# Fitting a nanobody to a helix and strand of the protease Prp

A site that joins a helix to an exposed strand poses a mixed chemical problem: a binder must match charges, cover nonpolar surface and replace the hydrogen bonds that polar groups made with water. The ribosomal processing cysteine protease Prp from Holdemania presented such a site to a nanobody. All structures and binding effects described here were computed, and no nanobody was made or assayed.

Target sequence: MIRIKLTERQGKAETLLAEGHAGYAEMGQDLVCAGVSCITIGTNNALDELAPGTFQSETREGYLKIRILNLDDPTAQLVLRTAWIQLQTIAESYPEFIKLKKQEV

Starting nanobody: QVQLVESGGGLVQAGGSLRLSCAASGLVAYLNVVAWFRRAPGKEREFVAAIRWMTERTYYADSVKGRFTISRDHAKNTVSLQMNSLRPEDTAVYYCAAANTWTEAGLIYPEGYQYWGQGTRVTVSA

Predicted structure:
């Protein structure tokens, strides 16, 4: 199971956390892992290209964390919220493999 | 999980050039940044240059800007440091470092890097 958490502060996206695996050895689970990796790693790269200096991140196998340091940057917000919508799209099709949670702080 | 091996160090006269290489192996797909640090005799490690692993955005210490160029060879998973117009004060052991974490404000601090090579010695004679 992949678990994704978006943390918001006063309606602004602050932290995207993705952790876990869909199950590497089972049929169909490779598609979910590939989709999540494309969105999460791709978002890390998109923030670096389009909104440099606005964020910090940590990546390792089965783990990604992105934190927006400048919450008022409109490009960083757009990129991170787009990632959330894309992950919701996967979760609607594959609810057994991926769970999403949004949390206000 | 990531191994780094430096090569290309040696002795060179002032004004000369050297090219250092850092070969990365293991779980390199999750790297955020690769950097070069150096340690001169009697001094602490200092930041030289860094490159973002995927986007290849580059960063340089002021002391080397315009003289050194960091680059990545995607085919070989290597990061190179081209050092031109070398000076005696560039004499140091040069270390390759890599991290799974990223913050631009912290890139100059050795504590932000999880993986280190063993170093390659560069000596610049007057």
């Amino acid at each position: 199971m992949i678990r994704i958490k978006l943390t918001e502060r006063q309606g602004k996206a602050e932290t995207l956390l993705a952790e876990g695996h869909a199950g590497y050895a089972e049929m169909g689970q490779d598609l979910v892992c590939a989709g999540v990796s494309c969105i999460t790693i791709g978002t890390n790269n998109a923030l670096d290209e389009l909104a440099p200096g606005t964020f910090q991140s940590e990546t390792r196998e089965g783990y990604l964390k992105i934190r927006i340091l400048n919450l008022d940057d409109p490009t960083a917000q757009l990129v991170l919220r787009t990632a959330w919508i894309q992950l919701q799209t996967i979760a609607e099709s594959y609810p057994e493999f991926i769970k999403l949670k949004k949390q206000e702080v | 999980q990531v191994q780094l091996v430096e090569s290309g160090g040696g002795l060179v006269q002032a004004g000369g050039s050297l090219r250092l290489s850092c070969a990365a192996s293991g779980l390199v797909a999750y790297l955020n940044v690769v950097a070069w640090f150096r340690r001169a005799p009697g001094k602490e490690r200092e930041f030289v240059a860094a490159i973002r692993w995927m986007t290849e955005r580059t960063y340089y210490a002021d002391s080397v800007k315009g003289r050194f160029t960091i680059s990545r060879d995607h085919a070989k998973n290597t990061v190179s440091l081209q050092m031109n117009s070398l000076r005696p004060e560039d004499t140091a052991v040069y270390y390759c470092a890599a991290a799974n974490t990223w913050t631009e404000a912290g890139l100059i601090y050795p504590e932000g890097y999880q993986y280190w090579g063993q170093g390659t010695r560069v000596t610049v004679s007057a």

Residues are numbered sequentially along each chain, not by an antibody convention. Each trial made substitutions in the best nanobody so far, called the reference, which was replaced only when a variant was favored over it.

## The binding loops across the site

Trial 1 made R52Y in the binding loop CDR2, where Arg52 lay against target Asp48 and formed a salt bridge with it. The substitution was predicted to weaken binding. The variant could not be placed reliably on the target, plausibly because a neutral ring could not replace the charge pair.

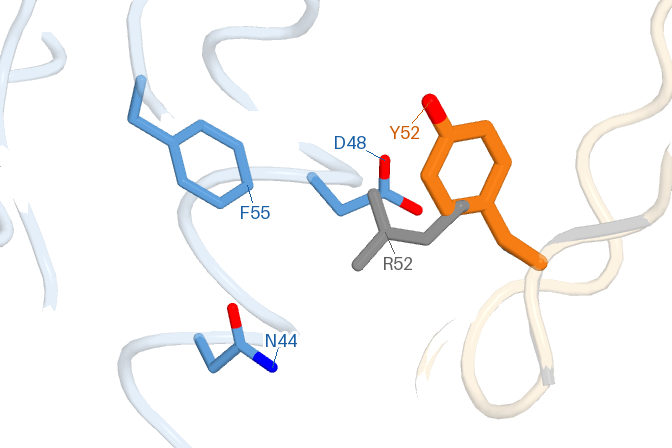
R52Y is shown near target Asn44, Asp48 and Phe55, with the old side chain gray, the new one orange and target residues blue. Only one of the repeated predictions is pictured each time, with dashes for its possible hydrogen bonds; only those that persist from model to model count as bonds in the text.

Trial 2 combined N100K and E104L in CDR3. Binder Asn100 had hydrogen-bonded to the backbone of target Thr59, and binder Glu104 to that of target Gly53. The calculation disfavored the pair and gave no dependable complex. Lost side-chain hydrogen bonds at either position may have been responsible.

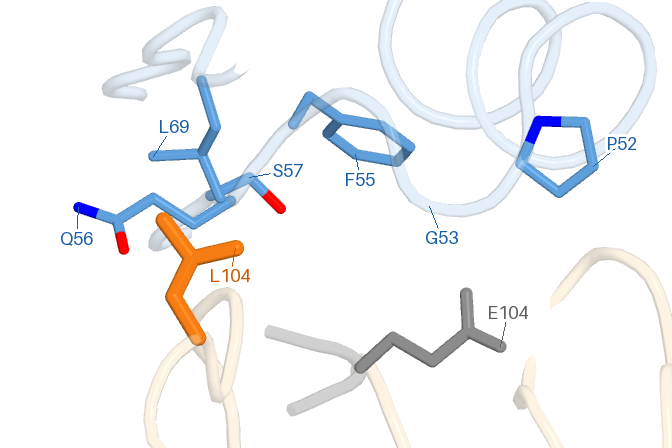
E104L is shown near target Pro52, Gly53 and Phe55.

Trial 3 paired N32L in CDR1 with R52K. Binder Asn32 had hydrogen-bonded to target Asn44 and Thr59, while binder Arg52 supplied the salt bridge. Predicted binding was essentially unchanged, and the reference stayed. The leucine rested on target Thr59, and the lysine kept the bridge to target Asp48, suggesting that either positive side chain could serve.

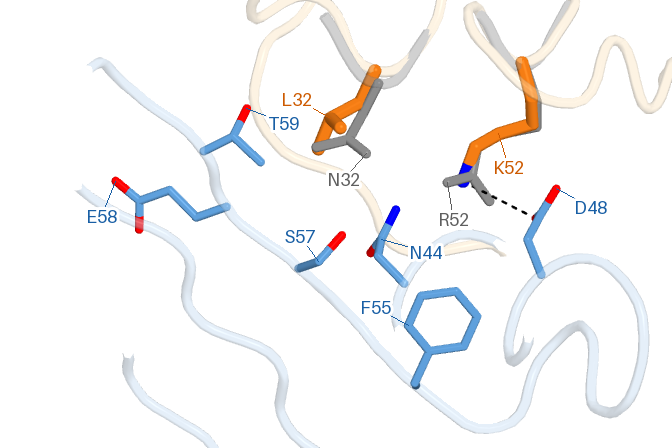
N32L and R52K appear with target Asn44, Asp48 and Thr59.

In trial 4, R57Y replaced a CDR2 arginine that leaned on target Pro52. The variant was predicted to bind worse, and its placement was uncertain. Aromatic rings often pack well against proline, so the old contact did not explain the result.

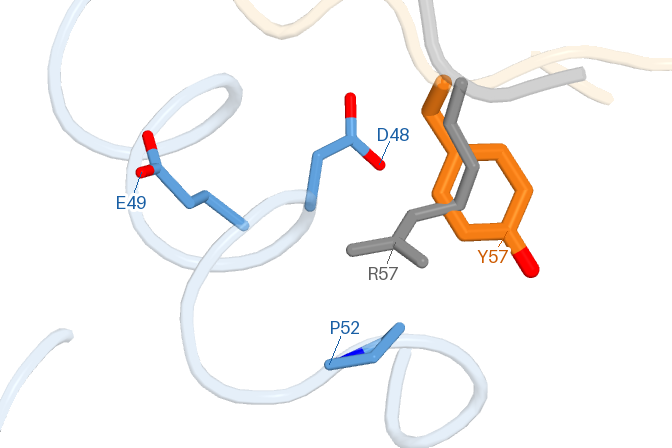
R57Y is shown beside target Asp48, Glu49 and Pro52.

Trial 5 introduced T101H and E104D in CDR3, where Thr101 touched target Glu58 and the glutamate bonded to the backbone of target Gly53. By the model, this nanobody was less likely to bind. No clear arrangement emerged; the histidine may have crowded the strand, or the shorter aspartate may have fallen out of reach.

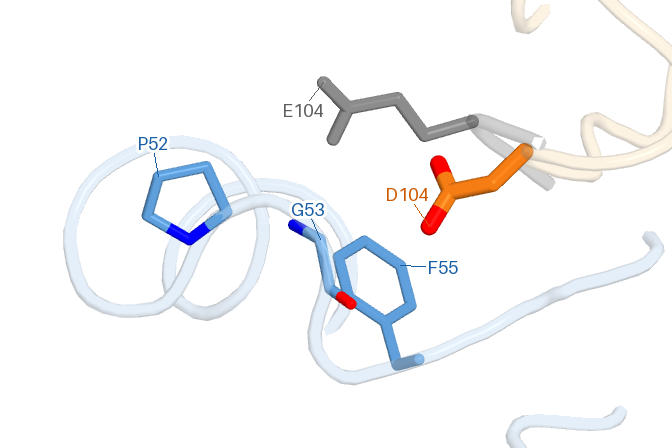
E104D appears with target Pro52, Gly53 and Phe55.

## CDR1 and CDR2 between strand and helix

Trial 6 made N32Q and G112S. Binder Asn32 bonded to target Asn44 and Thr59, whereas Gly112 in CDR3 had no lasting target contact. The pair was predicted to strengthen binding and entered the reference. The glutamine kept those partners and added a hydrogen bond to target Ser57, while the new serine stayed out of contact. In CDR2, Thr55 gained contact with target Glu49, and Met54 eased away from target Asn45. Glutamine's longer reach was a plausible cause, although neither substitution was tried alone.

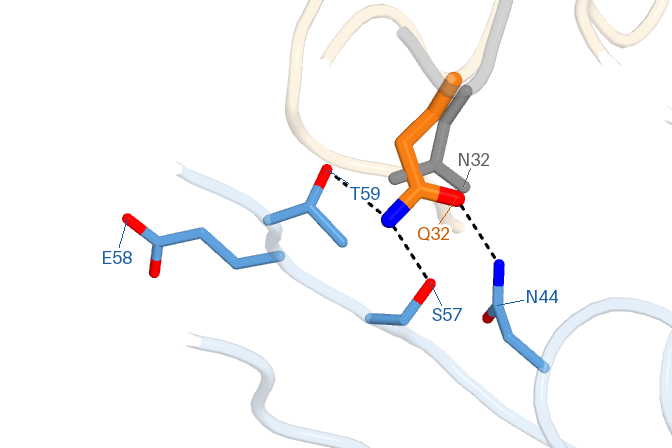
N32Q is shown with target Asn44, Ser57 and Thr59.

Trial 7 joined Y30R to Q32L in CDR1. Tyr30 lay on target Arg60 and Glu61 and made a backbone hydrogen bond to target Thr59, also a partner of binder Gln32. The combination was computed to be strongly unfavorable, with no trustworthy bound structure. Removing ring packing and amide hydrogen bonds together probably loosened the loop's hold.

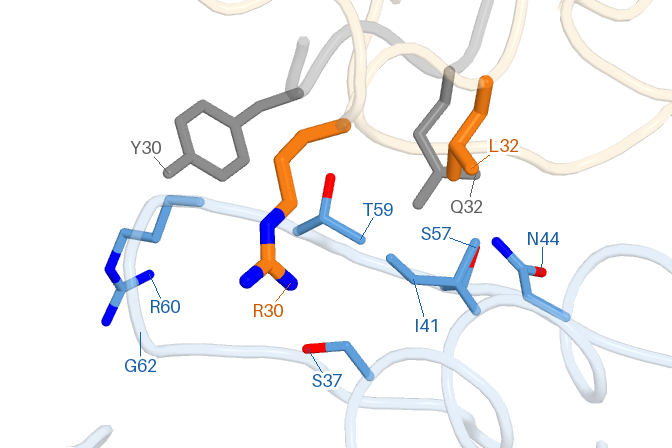
Y30R and Q32L appear near target Asn44, Ser57, Thr59 and Arg60.

Trial 8 made M54N in CDR2, whose methionine only grazed target Asn45. The calculation favored it, and it was carried forward. The asparagine made only glancing contact with target Ile41 and Asn45, which explained little. A small polar group may simply have suited a partly exposed position.

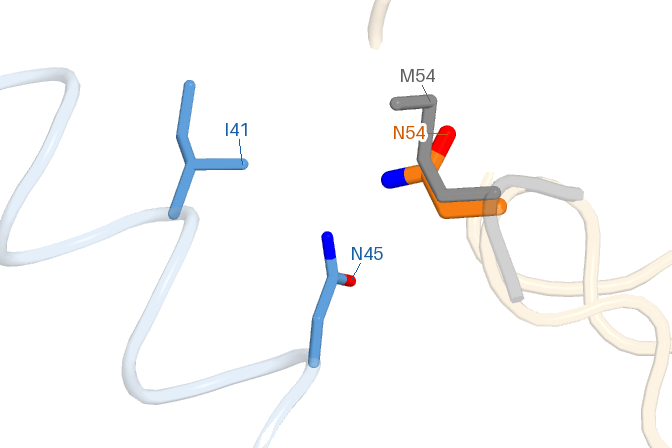
M54N is shown beside target Ile41 and Asn45.

Trial 9 combined Y30R with Q32Y, replacing the binder's ring on target Arg60 and Glu61 and its amide bonded to target Asn44, Ser57 and Thr59. Binding was predicted to weaken greatly, and the model could not settle on a complex. The new tyrosine may have been too bulky, but Y30R could equally have been responsible.

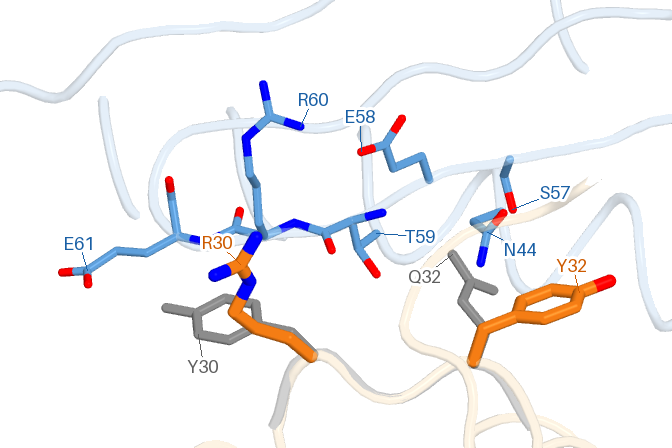
Q32Y and Y30R appear with target Asn44, Ser57, Thr59, Arg60 and Glu61.

Trial 10 made Q32L alone, at the glutamine linking target Asn44, Ser57 and Thr59. This variant was predicted to bind worse. Leucine packed against target Ser57 and Thr59, and binder Asn100 gained a hydrogen bond to the latter's backbone. Apparently neither repaid the loss of the glutamine's hydrogen bonds.

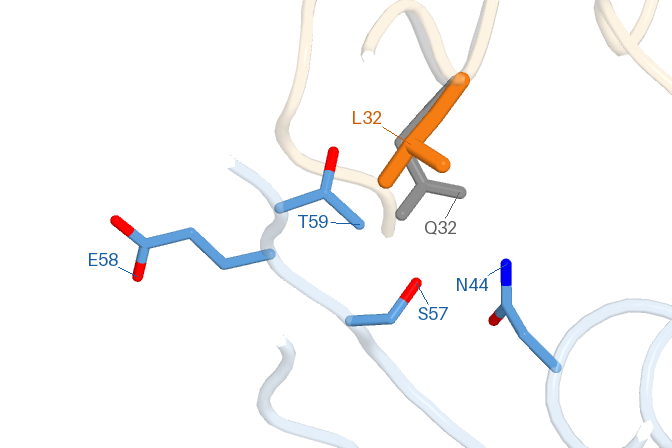
Q32L is shown with target Asn44, Ser57 and Thr59.

In trial 11, Y30N replaced the ring that covered target Arg60 and Glu61. The substitution was computed to be unfavorable. Asparagine retained the backbone hydrogen bond and touched target Thr59 and Arg60, but no longer Glu61, suggesting that tyrosine's broad surface mattered.

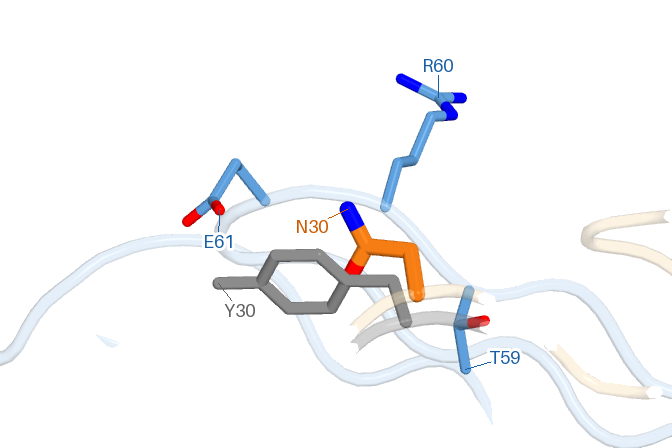
Y30N appears beside target Thr59, Arg60 and Glu61.

## CDR3 along the strand and CDR2 on the helix

Trial 12 made W102R. Binder Trp102 packed against target Phe55 and paired its backbone with that of target Ser57. The model judged the variant far less likely to bind and found no reliable placement. A flexible, charged side chain was probably a poor substitute for the large aromatic face.

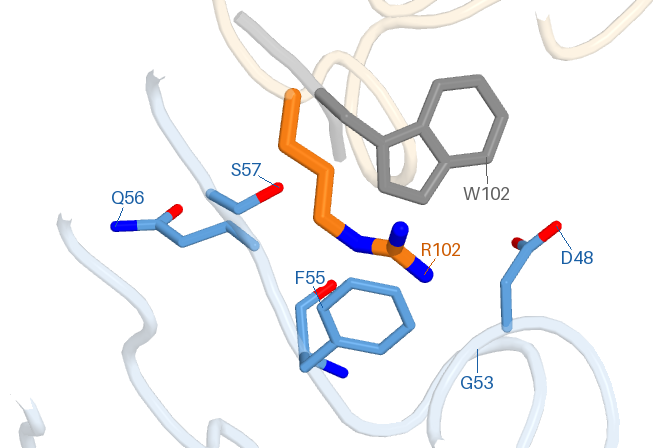
W102R is shown near target Asp48, Phe55 and Ser57.

Trial 13 brought together T55K and T101H. Binder Thr55 sat against target Asn45, Asp48 and Glu49, hydrogen-bonding to the aspartate, and binder Thr101 touched target Glu58. The calculation strongly disfavored the pair, leaving the new contacts uncertain. Although lysine complemented the nearby acids in charge, either larger side chain may have lacked room.

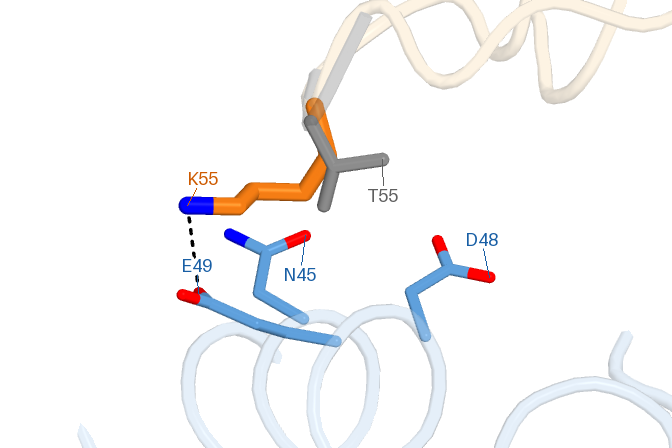
T55K appears with target Asn45, Asp48 and Glu49.

With W102T, trial 14 put a small residue in place of the tryptophan on target Phe55. Much worse binding was predicted, without a credible complex. Since both arginine and threonine were disfavored, the likely common cause was loss of the indole ring.

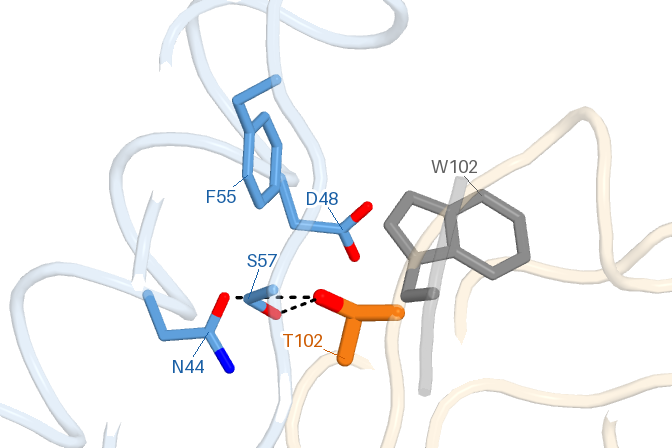
W102T is shown near target Asn44, Asp48, Phe55 and Ser57.

Trial 15 made L107R at a CDR3 leucine that had no persistent contact with the target. It was predicted to strengthen binding and became part of the reference. The arginine made no steady contact either, and binder Glu104 lost its hydrogen bond to target Gly53. The contacts thus did not explain the gain; altered loop shape or distant attraction to the acidic site remained possibilities.

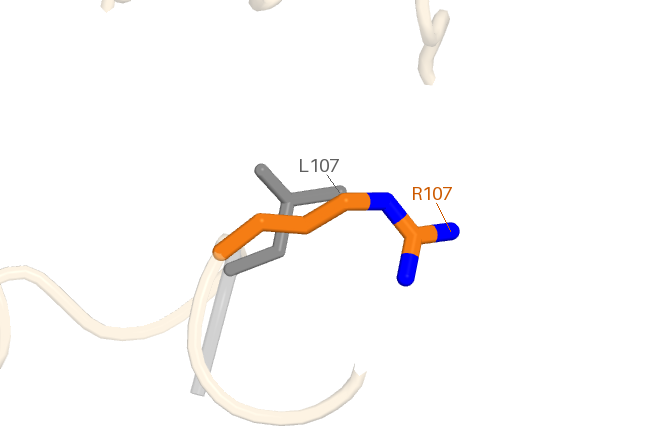
L107R is shown with no target residue near enough to draw.

In trial 16, N54L replaced the asparagine that brushed target Ile41 and Asn45. This was computed to be highly unfavorable, even though leucine packed against target Asn45 and binder Glu104 regained its hydrogen bond. Together with the methionine result, this suggested a preference for a polar side chain over a hydrophobic one.

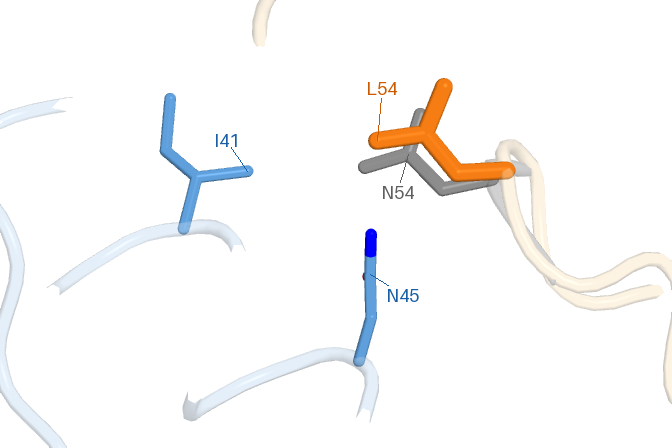
N54L appears beside target Ile41 and Asn45.

Trial 17 made A99S in CDR3, where alanine had no regular target partner. The calculation showed no clear preference, so the reference was kept. Serine also stayed out of contact, presumably leaving its hydroxyl little to contribute.

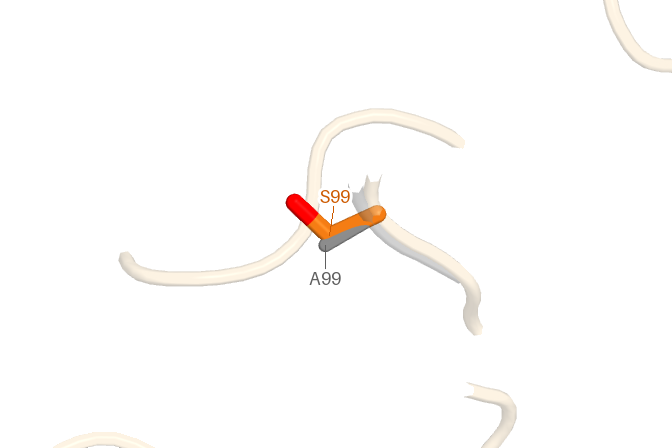
A99S is shown without target residues, none being close enough to draw.

Trial 18 made R52N at the arginine paired with target Asp48. The variant was predicted to bind far worse and had no well-defined position on the target. Asparagine, like tyrosine and unlike lysine, lacked the positive charge that this contact appeared to need.

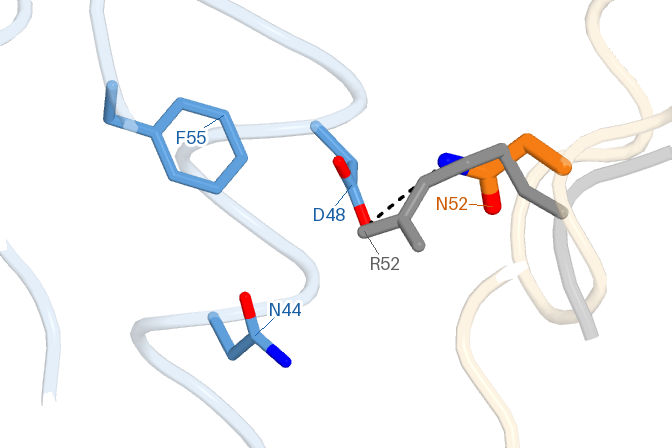
R52N appears with target Asn44, Asp48 and Phe55.

Trial 19 applied T103S to a CDR3 threonine resting on target Gln56. Predicted binding stayed about level, and the substitution was not retained. Serine kept the contact, so the methyl group seemed dispensable.

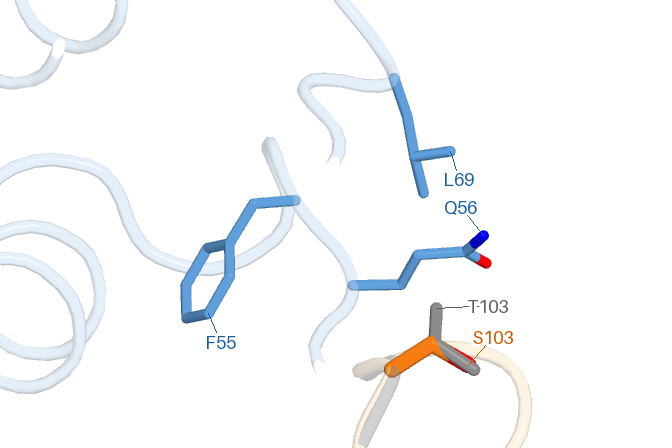
T103S is shown near target Phe55, Gln56 and Leu69.

## The interface as a whole

The best design carried N32Q, M54N, L107R and G112S. It was predicted to bind far better than the starting nanobody, with moderate confidence in the modelled interface.

Final nanobody: QVQLVESGGGLVQAGGSLRLSCAASGLVAYLQVVAWFRRAPGKEREFVAAIRWNTERTYYADSVKGRFTISRDHAKNTVSLQMNSLRPEDTAVYYCAAANTWTEAGRIYPESYQYWGQGTRVTVSA

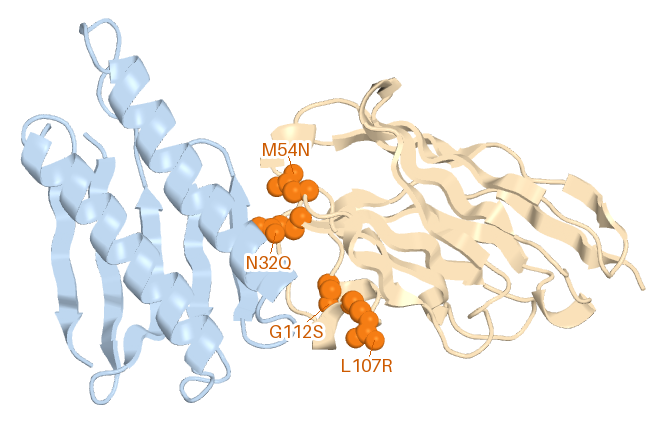
The final complex is shown with the target pale blue, the binder pale orange and side chains that differ from the start as orange spheres.

Along the target strand, the predictions favored backbone hydrogen bonds from binder Tyr30, Asn100 and Trp102, with the tryptophan covering target Phe55 and the tyrosine covering target Arg60 and Glu61. Between strand and helix, they favored glutamine at binder position 32, bonded to target Asn44, Ser57 and Thr59. On the helix, they favored a positive charge at binder position 52 opposite target Asp48, and a small polar residue at binder position 54. Arginine was preferred at binder positions 57 and 107, for unclear reasons.

The changes to avoid, by these predictions, were removing either aromatic ring, neutralizing binder position 52, and exchanging the amides of binder Gln32 or Asn54 for hydrophobic groups. Substitutions at binder Thr55, Asn100, Thr101 and Glu104 were disfavored but tried only in pairs, so the case for keeping each of those residues was less certain.